Researcher: A tryptophan sits in a loop of our target, a putative pre-16S rRNA nuclease from the Terrabacteria group. The binder is an antibody Fv.

Target: MRILGIDYGNKRVGIAVSDALGWTAQPLTTLKQQGHQKLLAEIKEYIEKYQVEKIVVGMPYSMDGSRGKRAEITQAFINFLENNLAIPVEIQDERLTTSQAENILLEADLSRKDRKDVIDKVAAALILQSYLDLNN

Starting design: VH: QVQLKESGPGLVQPSQTLSLTCTVSGFWNTFTILNWVRQATGRGLEWMGGVRYSGKVAYNSALKSRLTITRDTSKSQVFLKMHSLQSEDTATYYCARISYLYADLPGSIDAWGQGTTVTVSS VL: DIQMTQSPASLSASLGETVTIECRASEDISNYLAWYQQKPGKSPQLLIYNANKLVTGVPSRFSGSGSGTQYSLKINSLQSEDVASYFCQHAPVQSLTFGGGTKLELK

Here is the predicted structure of the unmutated complex.
Amino acid sequence: MRILGIDYGNKRVGIAVSDALGWTAQPLTTLKQQGHQKLLAEIKEYIEKYQVEKIVVGMPYSMDGSRGKRAEITQAFINFLENNLAIPVEIQDERLTTSQAENILLEADLSRKDRKDVIDKVAAALILQSYLDLNN
Amino acid sequence: QVQLKESGPGLVQPSQTLSLTCTVSGFWNTFTILNWVRQATGRGLEWMGGVRYSGKVAYNSALKSRLTITRDTSKSQVFLKMHSLQSEDTATYYCARISYLYADLPGSIDAWGQGTTVTVSS
Amino acid sequence: DIQMTQSPASLSASLGETVTIECRASEDISNYLAWYQQKPGKSPQLLIYNANKLVTGVPSRFSGSGSGTQYSLKINSLQSEDVASYFCQHAPVQSLTFGGGTKLELK
Repeated sequence: MRILGIDYGNKRVGIAVSDALGWTAQPLTTLKQQGHQKLLAEIKEYIEKYQVEKIVVGMPYSMDGSRGKRAEITQAFINFLENNLAIPVEIQDERLTTSQAENILLEADLSRKDRKDVIDKVAAALILQSYLDLNN
Repeated sequence: QVQLKESGPGLVQPSQTLSLTCTVSGFWNTFTILNWVRQATGRGLEWMGGVRYSGKVAYNSALKSRLTITRDTSKSQVFLKMHSLQSEDTATYYCARISYLYADLPGSIDAWGQGTTVTVSS
Repeated sequence: DIQMTQSPASLSASLGETVTIECRASEDISNYLAWYQQKPGKSPQLLIYNANKLVTGVPSRFSGSGSGTQYSLKINSLQSEDVASYFCQHAPVQSLTFGGGTKLELK
């Protein structure tokens, strides 16, 4: 069972995919944020290519109330996916994923430019890996 | 730069429980699996099991009934407990790392500890 | 469970020779295969992952090839420091399986 992980951002959308056994998540690509319809078309291509059976979207919960707007924007995207896809869409808490992605990329000794180019898909992989560890 | 160091008793008696510790220097993270692999003198390598950063564990089915692997991320340590030791459990025990962030599907061990030799006296 | 059969179990060769070590899987493993070198008294070290990808710092005289159920490790122009045991491994995340090993010695 392959699962697709999504880090839904304002400018970029990170995509990750699981292995066929649902044990590991790996970064797949980073997409430009160009609206729900265009993103849906791109996501449908990955669903078909990898025979994805489930989508997991990171939810940016906030403890101080200043982050509620991102969560509402993300929920609207999730609702859009649910209305336009036949496979389940589930939510994963993402509050630690960006700082973890930065630390992991620093350990890999990537340049600042290379880190910027990949951080969103690594964050998507962290979201998906957290989901897999909790549910498999 | 990643270093793995095994520690534990060198000699144990049959039927006793083996307890080993692997201490990891450097970062370990969500994309890291720490494994125990053993090797009897002059023989092949046997995977025993592995633990993810989350604490989720996979075991070799042949050893599962007497084997427990745990971890403490705050101390960067992974533990092995194996019950009902027999002379056939005499081996060098390795701590071994899988890192899969940038590899096509994982499973390759990219770092090994020096190993600790355990003798089960007959 | 997947079984890995490695041959030969031991091998003697002269400096400068080309040697090949074989690894056969009981089913198609789709290039999820690694090769390790273990020098006498030392821990194993990864040489090759994904069947044919050389780890940074490993000499280019080492190469991996194969697909499906048949894989090979090749050492061109054998050097004295290549005296070691070599292991193949089916490398999924779970249920790691090693070949029986090949002990390489100089004539």

Modeller: That is Trp23. Numbering is sequential along each chain, and residues without a chain label are the target's. All structures and binding effects here are computed from modelled interfaces, not measured.

Researcher: The first candidate swaps heavy-chain tyrosine 100 to leucine, aspartate 104 to glutamate and leucine 105 to asparagine, plus light-chain valine 93 to methionine. The tyrosine touches Thr24, Gln26 and Gln129, the valine Thr24, the others little. Is binding preserved?

Modeller: No, predicted binding is reduced, and no reliable arrangement emerges. Leucine cannot make tyrosine's hydrogen bond to Gln129, which may contribute. The start remains the working design.

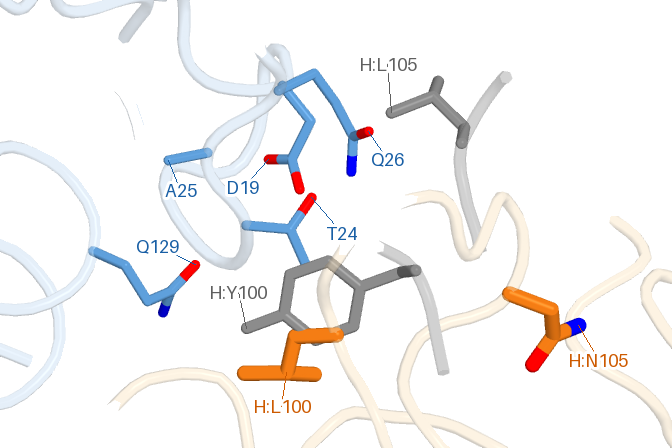
Heavy-chain tyrosine 100 to leucine and leucine 105 to asparagine near Thr24 and Gln129, with old side chains gray, new ones orange and target residues blue. Dashes in these pictures mark polar contacts in a single prediction; the text follows the consensus of the predictions, so the two can differ.

Researcher: Heavy-chain phenylalanine 27 to lysine, and serine 54 to alanine? The ring lies against Glu107, and the serine hydrogen-bonds to Asp133. Upgrade or downgrade?

Modeller: A predicted upgrade, so both carry forward. Both contacts persist, minus the hydrogen bond. Positive lysine plausibly suits the acidic Glu107.

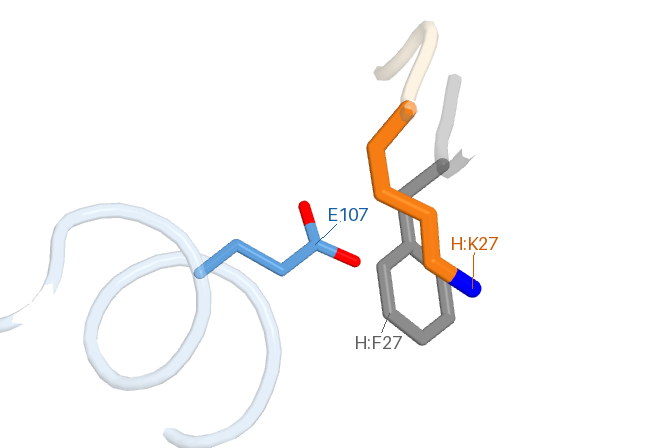
Heavy-chain phenylalanine 27 to lysine beside Glu107.

Researcher: Heavy-chain threonine 30 touches Leu126 and Gln129; phenylalanine 31 touches Ile104, Val122, Ala125 and Leu126. Would threonine 30 to serine with phenylalanine 31 to isoleucine help engagement?

Modeller: No, it should hinder it greatly, and the binder's placement becomes uncertain. Smaller side chains probably underfill this hydrophobic helical patch.

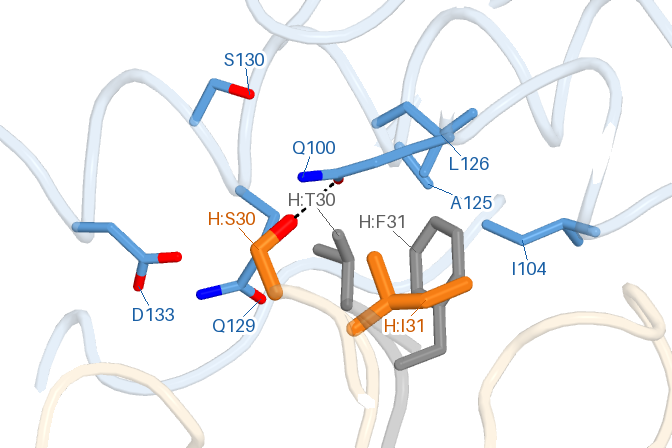
Heavy-chain threonine 30 to serine and phenylalanine 31 to isoleucine near Ile104, Leu126 and Gln129.

Researcher: Heavy-chain lysine 56 reaches Trp23, Asp133 and Asn136. Light-chain valine 93 touches Asp19 and Thr24, and glutamine 94 touches Leu21 and Trp23. Will the target be bound less tightly after lysine 56 to arginine, valine 93 to proline and glutamine 94 to methionine?

Modeller: No, more tightly by prediction, and all three stay. Arginine hydrogen-bonds to the Gly22 backbone, proline rests on Asp19, and methionine on Trp23. Arginine and methionine may both suit the broad indole ring.

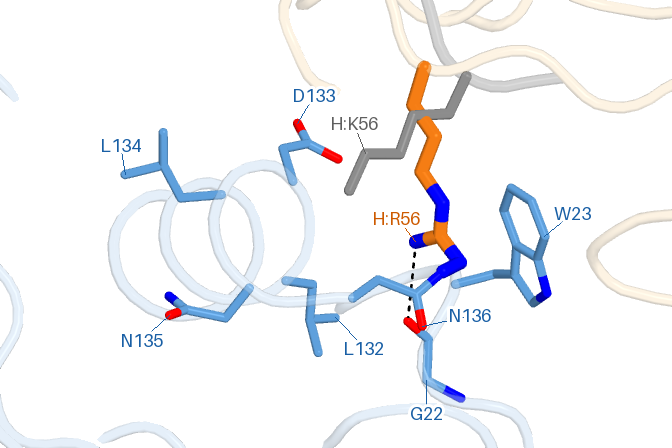
Heavy-chain lysine 56 to arginine near Gly22, Trp23 and Asn136.

Researcher: Do heavy-chain asparagine 29 to alanine, phenylalanine 31 to leucine and proline 106 to alanine favour binding? Asparagine touches Ile104, phenylalanine the hydrophobic patch, and proline grazes Gln26.

Modeller: They strongly disfavour it in the model, leaving no dependable complex. Lost bulk around Ile104 is a plausible cause.

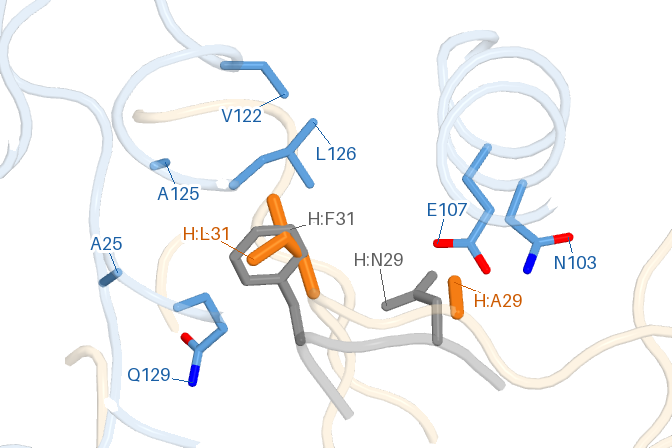
Heavy-chain asparagine 29 to alanine and phenylalanine 31 to leucine near Glu107, Val122 and Leu126.

Researcher: Take heavy-chain lysine 27 to phenylalanine, tyrosine 100 to histidine and alanine 103 to glutamate, with light-chain methionine 94 to threonine. Their main partners are Glu107, Gln129, Gln26 and Trp23, respectively. Is binding preserved?

Modeller: No, it is predicted to fall. Histidine hydrogen-bonds to the Ala25 backbone and threonine keeps Trp23, but hydrogen bonds to Glu107, Gln26 and Gln129 disappear. Any of those losses could matter.

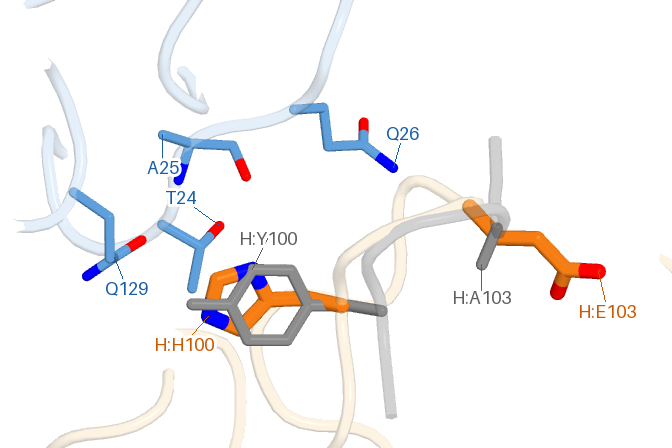
Heavy-chain tyrosine 100 to histidine and alanine 103 to glutamate near Ala25, Gln26 and Gln129.

Researcher: What about heavy-chain alanine 54 to serine, tyrosine 100 to histidine and alanine 103 to proline? They currently meet Asp133, Gln129 and Gln26, respectively. Upgrade or downgrade?

Modeller: A computed upgrade, giving a new working design. Serine regains its Asp133 hydrogen bond, histidine bonds to the Ala25 backbone, and proline brushes Gln26 and Pro27. Heavy-chain Arg56 also pairs with Asp133. Histidine is evidently tolerated, though the credit is shared.

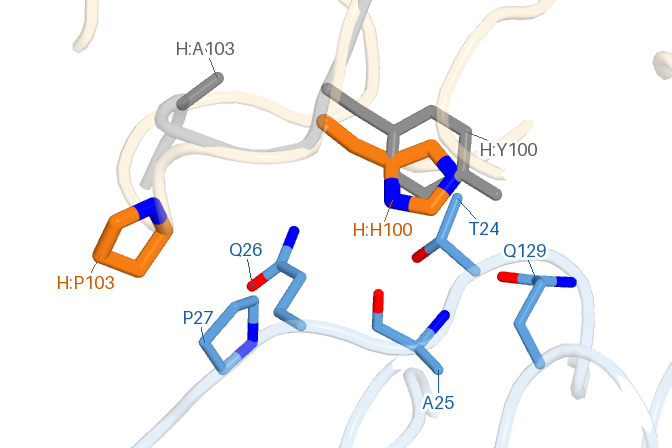
Heavy-chain tyrosine 100 to histidine and alanine 103 to proline near Ala25, Gln26 and Pro27.

Researcher: Would heavy-chain isoleucine 33 to valine, arginine 52 to glutamine and proline 103 to aspartate, plus light-chain methionine 94 to histidine, help engagement? All but the proline touch Trp23, and arginine also bonds to Gln129 and Asp133.

Modeller: No, they should hinder it. Aspartate gains a salt bridge to Lys121, but valine loses Trp23, and glutamine keeps only Trp23. Thinner nonpolar cover on that ring may be the cost.

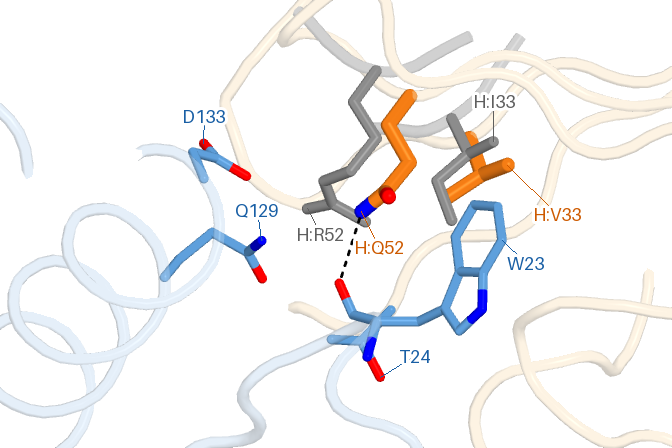
Heavy-chain arginine 52 to glutamine and isoleucine 33 to valine near Trp23 and Asp133.

Researcher: Heavy-chain lysine 27 now forms a salt bridge with Glu107, and proline 106 grazes Gln26. Is the target bound less tightly after lysine 27 to phenylalanine and proline 106 to valine, plus light-chain lysine 53 to asparagine, off the interface?

Modeller: Yes, less tightly, the model suggests. Valine settles against Gln26, but phenylalanine cannot pair with Glu107's charge, the likeliest loss.

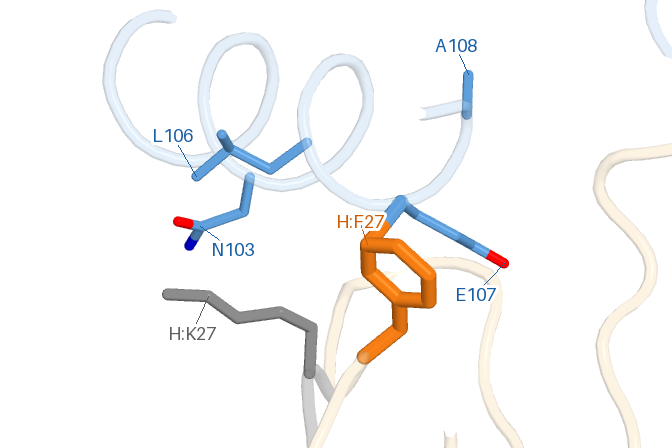
Heavy-chain lysine 27 to phenylalanine near Glu107 and Ala108.

Researcher: Do heavy-chain threonine 30 to valine, valine 57 to alanine and alanine 58 to glycine favour binding? Threonine meets Leu126 and Gln129, valine skims Trp23, and alanine rests on it.

Modeller: They are predicted to disfavour it heavily. The new valine keeps threonine's contacts, but the other two positions leave Trp23, and heavy-chain Arg52 loses Gln129. That loop may shift.

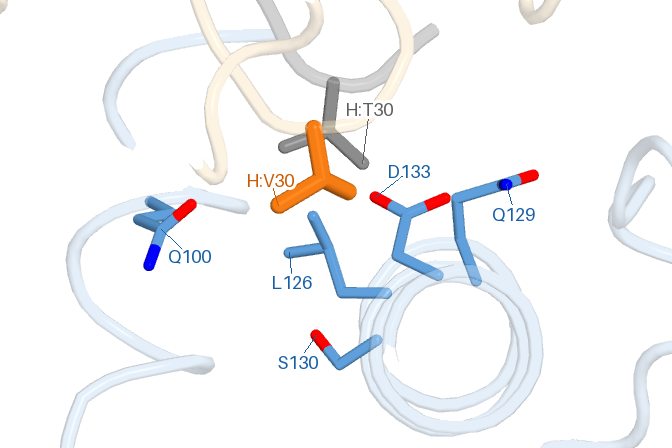
Heavy-chain threonine 30 to valine near Leu126 and Gln129.

Researcher: Consider heavy-chain asparagine 29 to tryptophan and phenylalanine 31 to tyrosine, with light-chain methionine 94 to tyrosine. The first two touch Ile104, the methionine Leu21 and Trp23. Is binding preserved?

Modeller: No, predicted binding drops sharply, with no trustworthy placement. Larger rings may crowd the interface, and a hydroxyl may suit the hydrophobic patch poorly.

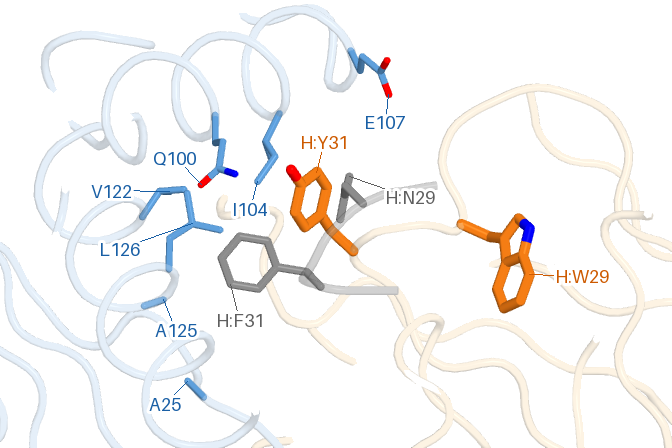
Heavy-chain asparagine 29 to tryptophan and phenylalanine 31 to tyrosine near Ile104, Ala125 and Leu126.

Researcher: Heavy-chain alanine 58 to glycine with proline 106 to valine? Alanine touches Trp23, and proline just reaches Gln26. Upgrade or downgrade?

Modeller: A large predicted downgrade. The model finds no convincing complex, so contacts cannot explain it.

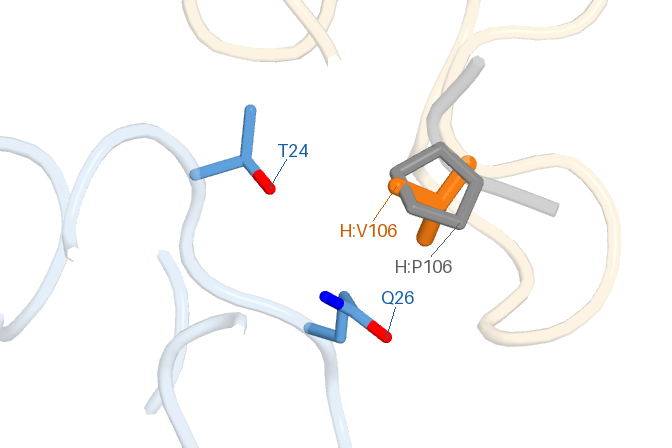
Heavy-chain proline 106 to valine near Thr24 and Gln26.

Researcher: Would you expect heavy-chain lysine 27 to phenylalanine and valine 57 to alanine to help? Lysine pairs with Glu107, while valine skims Trp23.

Modeller: No, they should hinder engagement badly. Phenylalanine hardly reaches Glu107, and alanine leaves Trp23. Beyond the lost salt bridge, valine may have been supporting its loop.

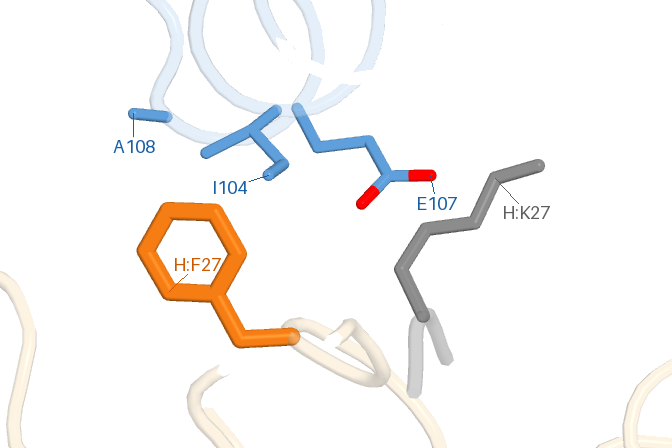
Heavy-chain lysine 27 to phenylalanine near Ile104 and Glu107.

Researcher: Heavy-chain arginine 52 bonds to Trp23, Gln129 and Asp133, and proline 106 grazes Gln26. Is the target bound less tightly after arginine 52 to leucine and proline 106 to valine?

Modeller: No, more tightly in the prediction, so both join the working design. Leucine lies against Trp23 and valine against Gln26, although both salt bridges to Asp133 vanish. Since glutamine featured in a setback, nonpolar packing may matter more here than polar bonds.

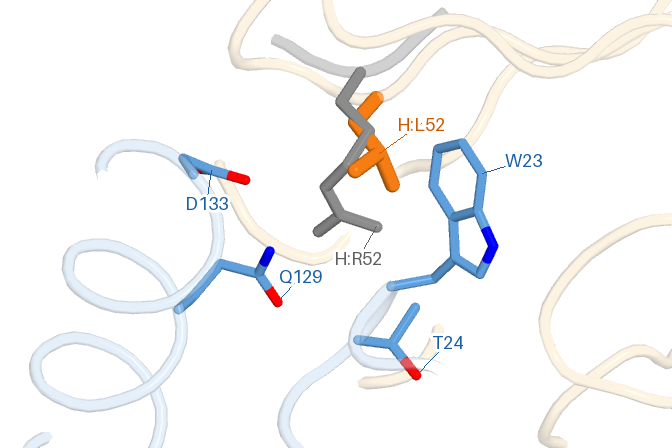
Heavy-chain arginine 52 to leucine near Trp23, Gln129 and Asp133.

Researcher: Do heavy-chain serine 54 to tyrosine and leucine 101 to phenylalanine favour binding? Serine hydrogen-bonds to Asp133, and leucine touches Val122.

Modeller: They disfavour it, as modelled. Phenylalanine adds Pro27, while tyrosine touches Asp133 without bonding. Alanine was tolerated there, so bulk may matter more than the missing bond.

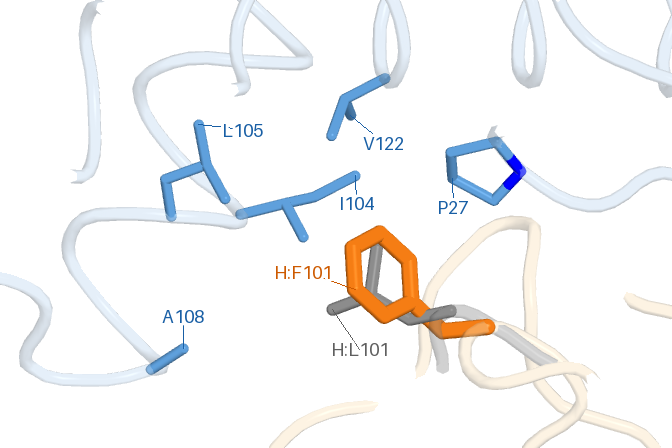
Heavy-chain leucine 101 to phenylalanine near Pro27 and Val122.

Researcher: Take heavy-chain tryptophan 28 to phenylalanine, alanine 58 to glycine, serine 99 to asparagine and aspartate 104 to glutamate. Only the alanine steadily touches the target, at Trp23. Is binding preserved?

Modeller: Preserved and improved, by prediction, and all four stay. Glycine only brushes Trp23, the others remain out of contact, and heavy-chain Pro103 gains Pro27. Contacts explain little, and glycine's earlier setbacks evidently depended on context.

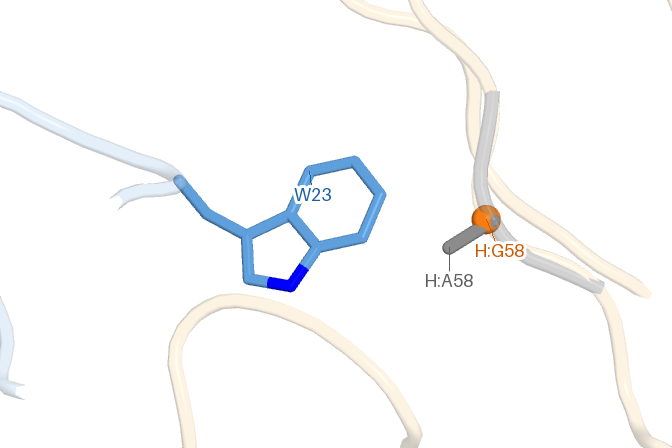
Heavy-chain alanine 58 to glycine beside Trp23.

Researcher: Which design is best overall?

Modeller: That one, predicted to bind far better than the start, with a confidently modelled interface: VH: QVQLKESGPGLVQPSQTLSLTCTVSGKFNTFTILNWVRQATGRGLEWMGGVLYSGRVGYNSALKSRLTITRDTSKSQVFLKMHSLQSEDTATYYCARINHLYPELVGSIDAWGQGTTVTVSS VL: DIQMTQSPASLSASLGETVTIECRASEDISNYLAWYQQKPGKSPQLLIYNANKLVTGVPSRFSGSGSGTQYSLKINSLQSEDVASYFCQHAPPMSLTFGGGTKLELK

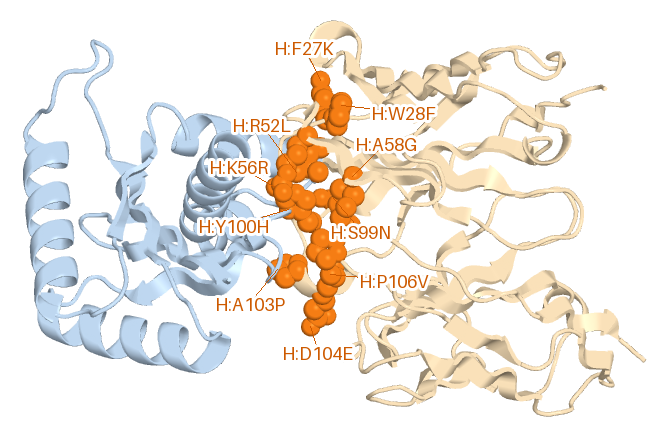
The final complex, target pale blue and binder pale orange, with side chains that differ from the start as orange spheres.

Researcher: What does this target want from a binder?

Modeller: The predictions favour surrounding Trp23 with heavy-chain Leu52 and Arg56 and light-chain Met94, with light-chain Pro93 on Asp19 and Thr24. On the helices, they favour heavy-chain Phe31 in the hydrophobic patch, flanked by Asn29, Thr30 and Leu101. They also favour a positive charge at heavy-chain 27 facing Glu107, and a small residue such as heavy-chain Ser54 at Asp133. Heavy-chain His100 and Pro103 line the stretch from Thr24 to Pro27.

Avoid replacing heavy-chain Phe31, shrinking heavy-chain Val57 or trading heavy-chain Lys27 for phenylalanine. Every candidate doing so is predicted to bind worse, although no swap appears alone, so each preference is an inference.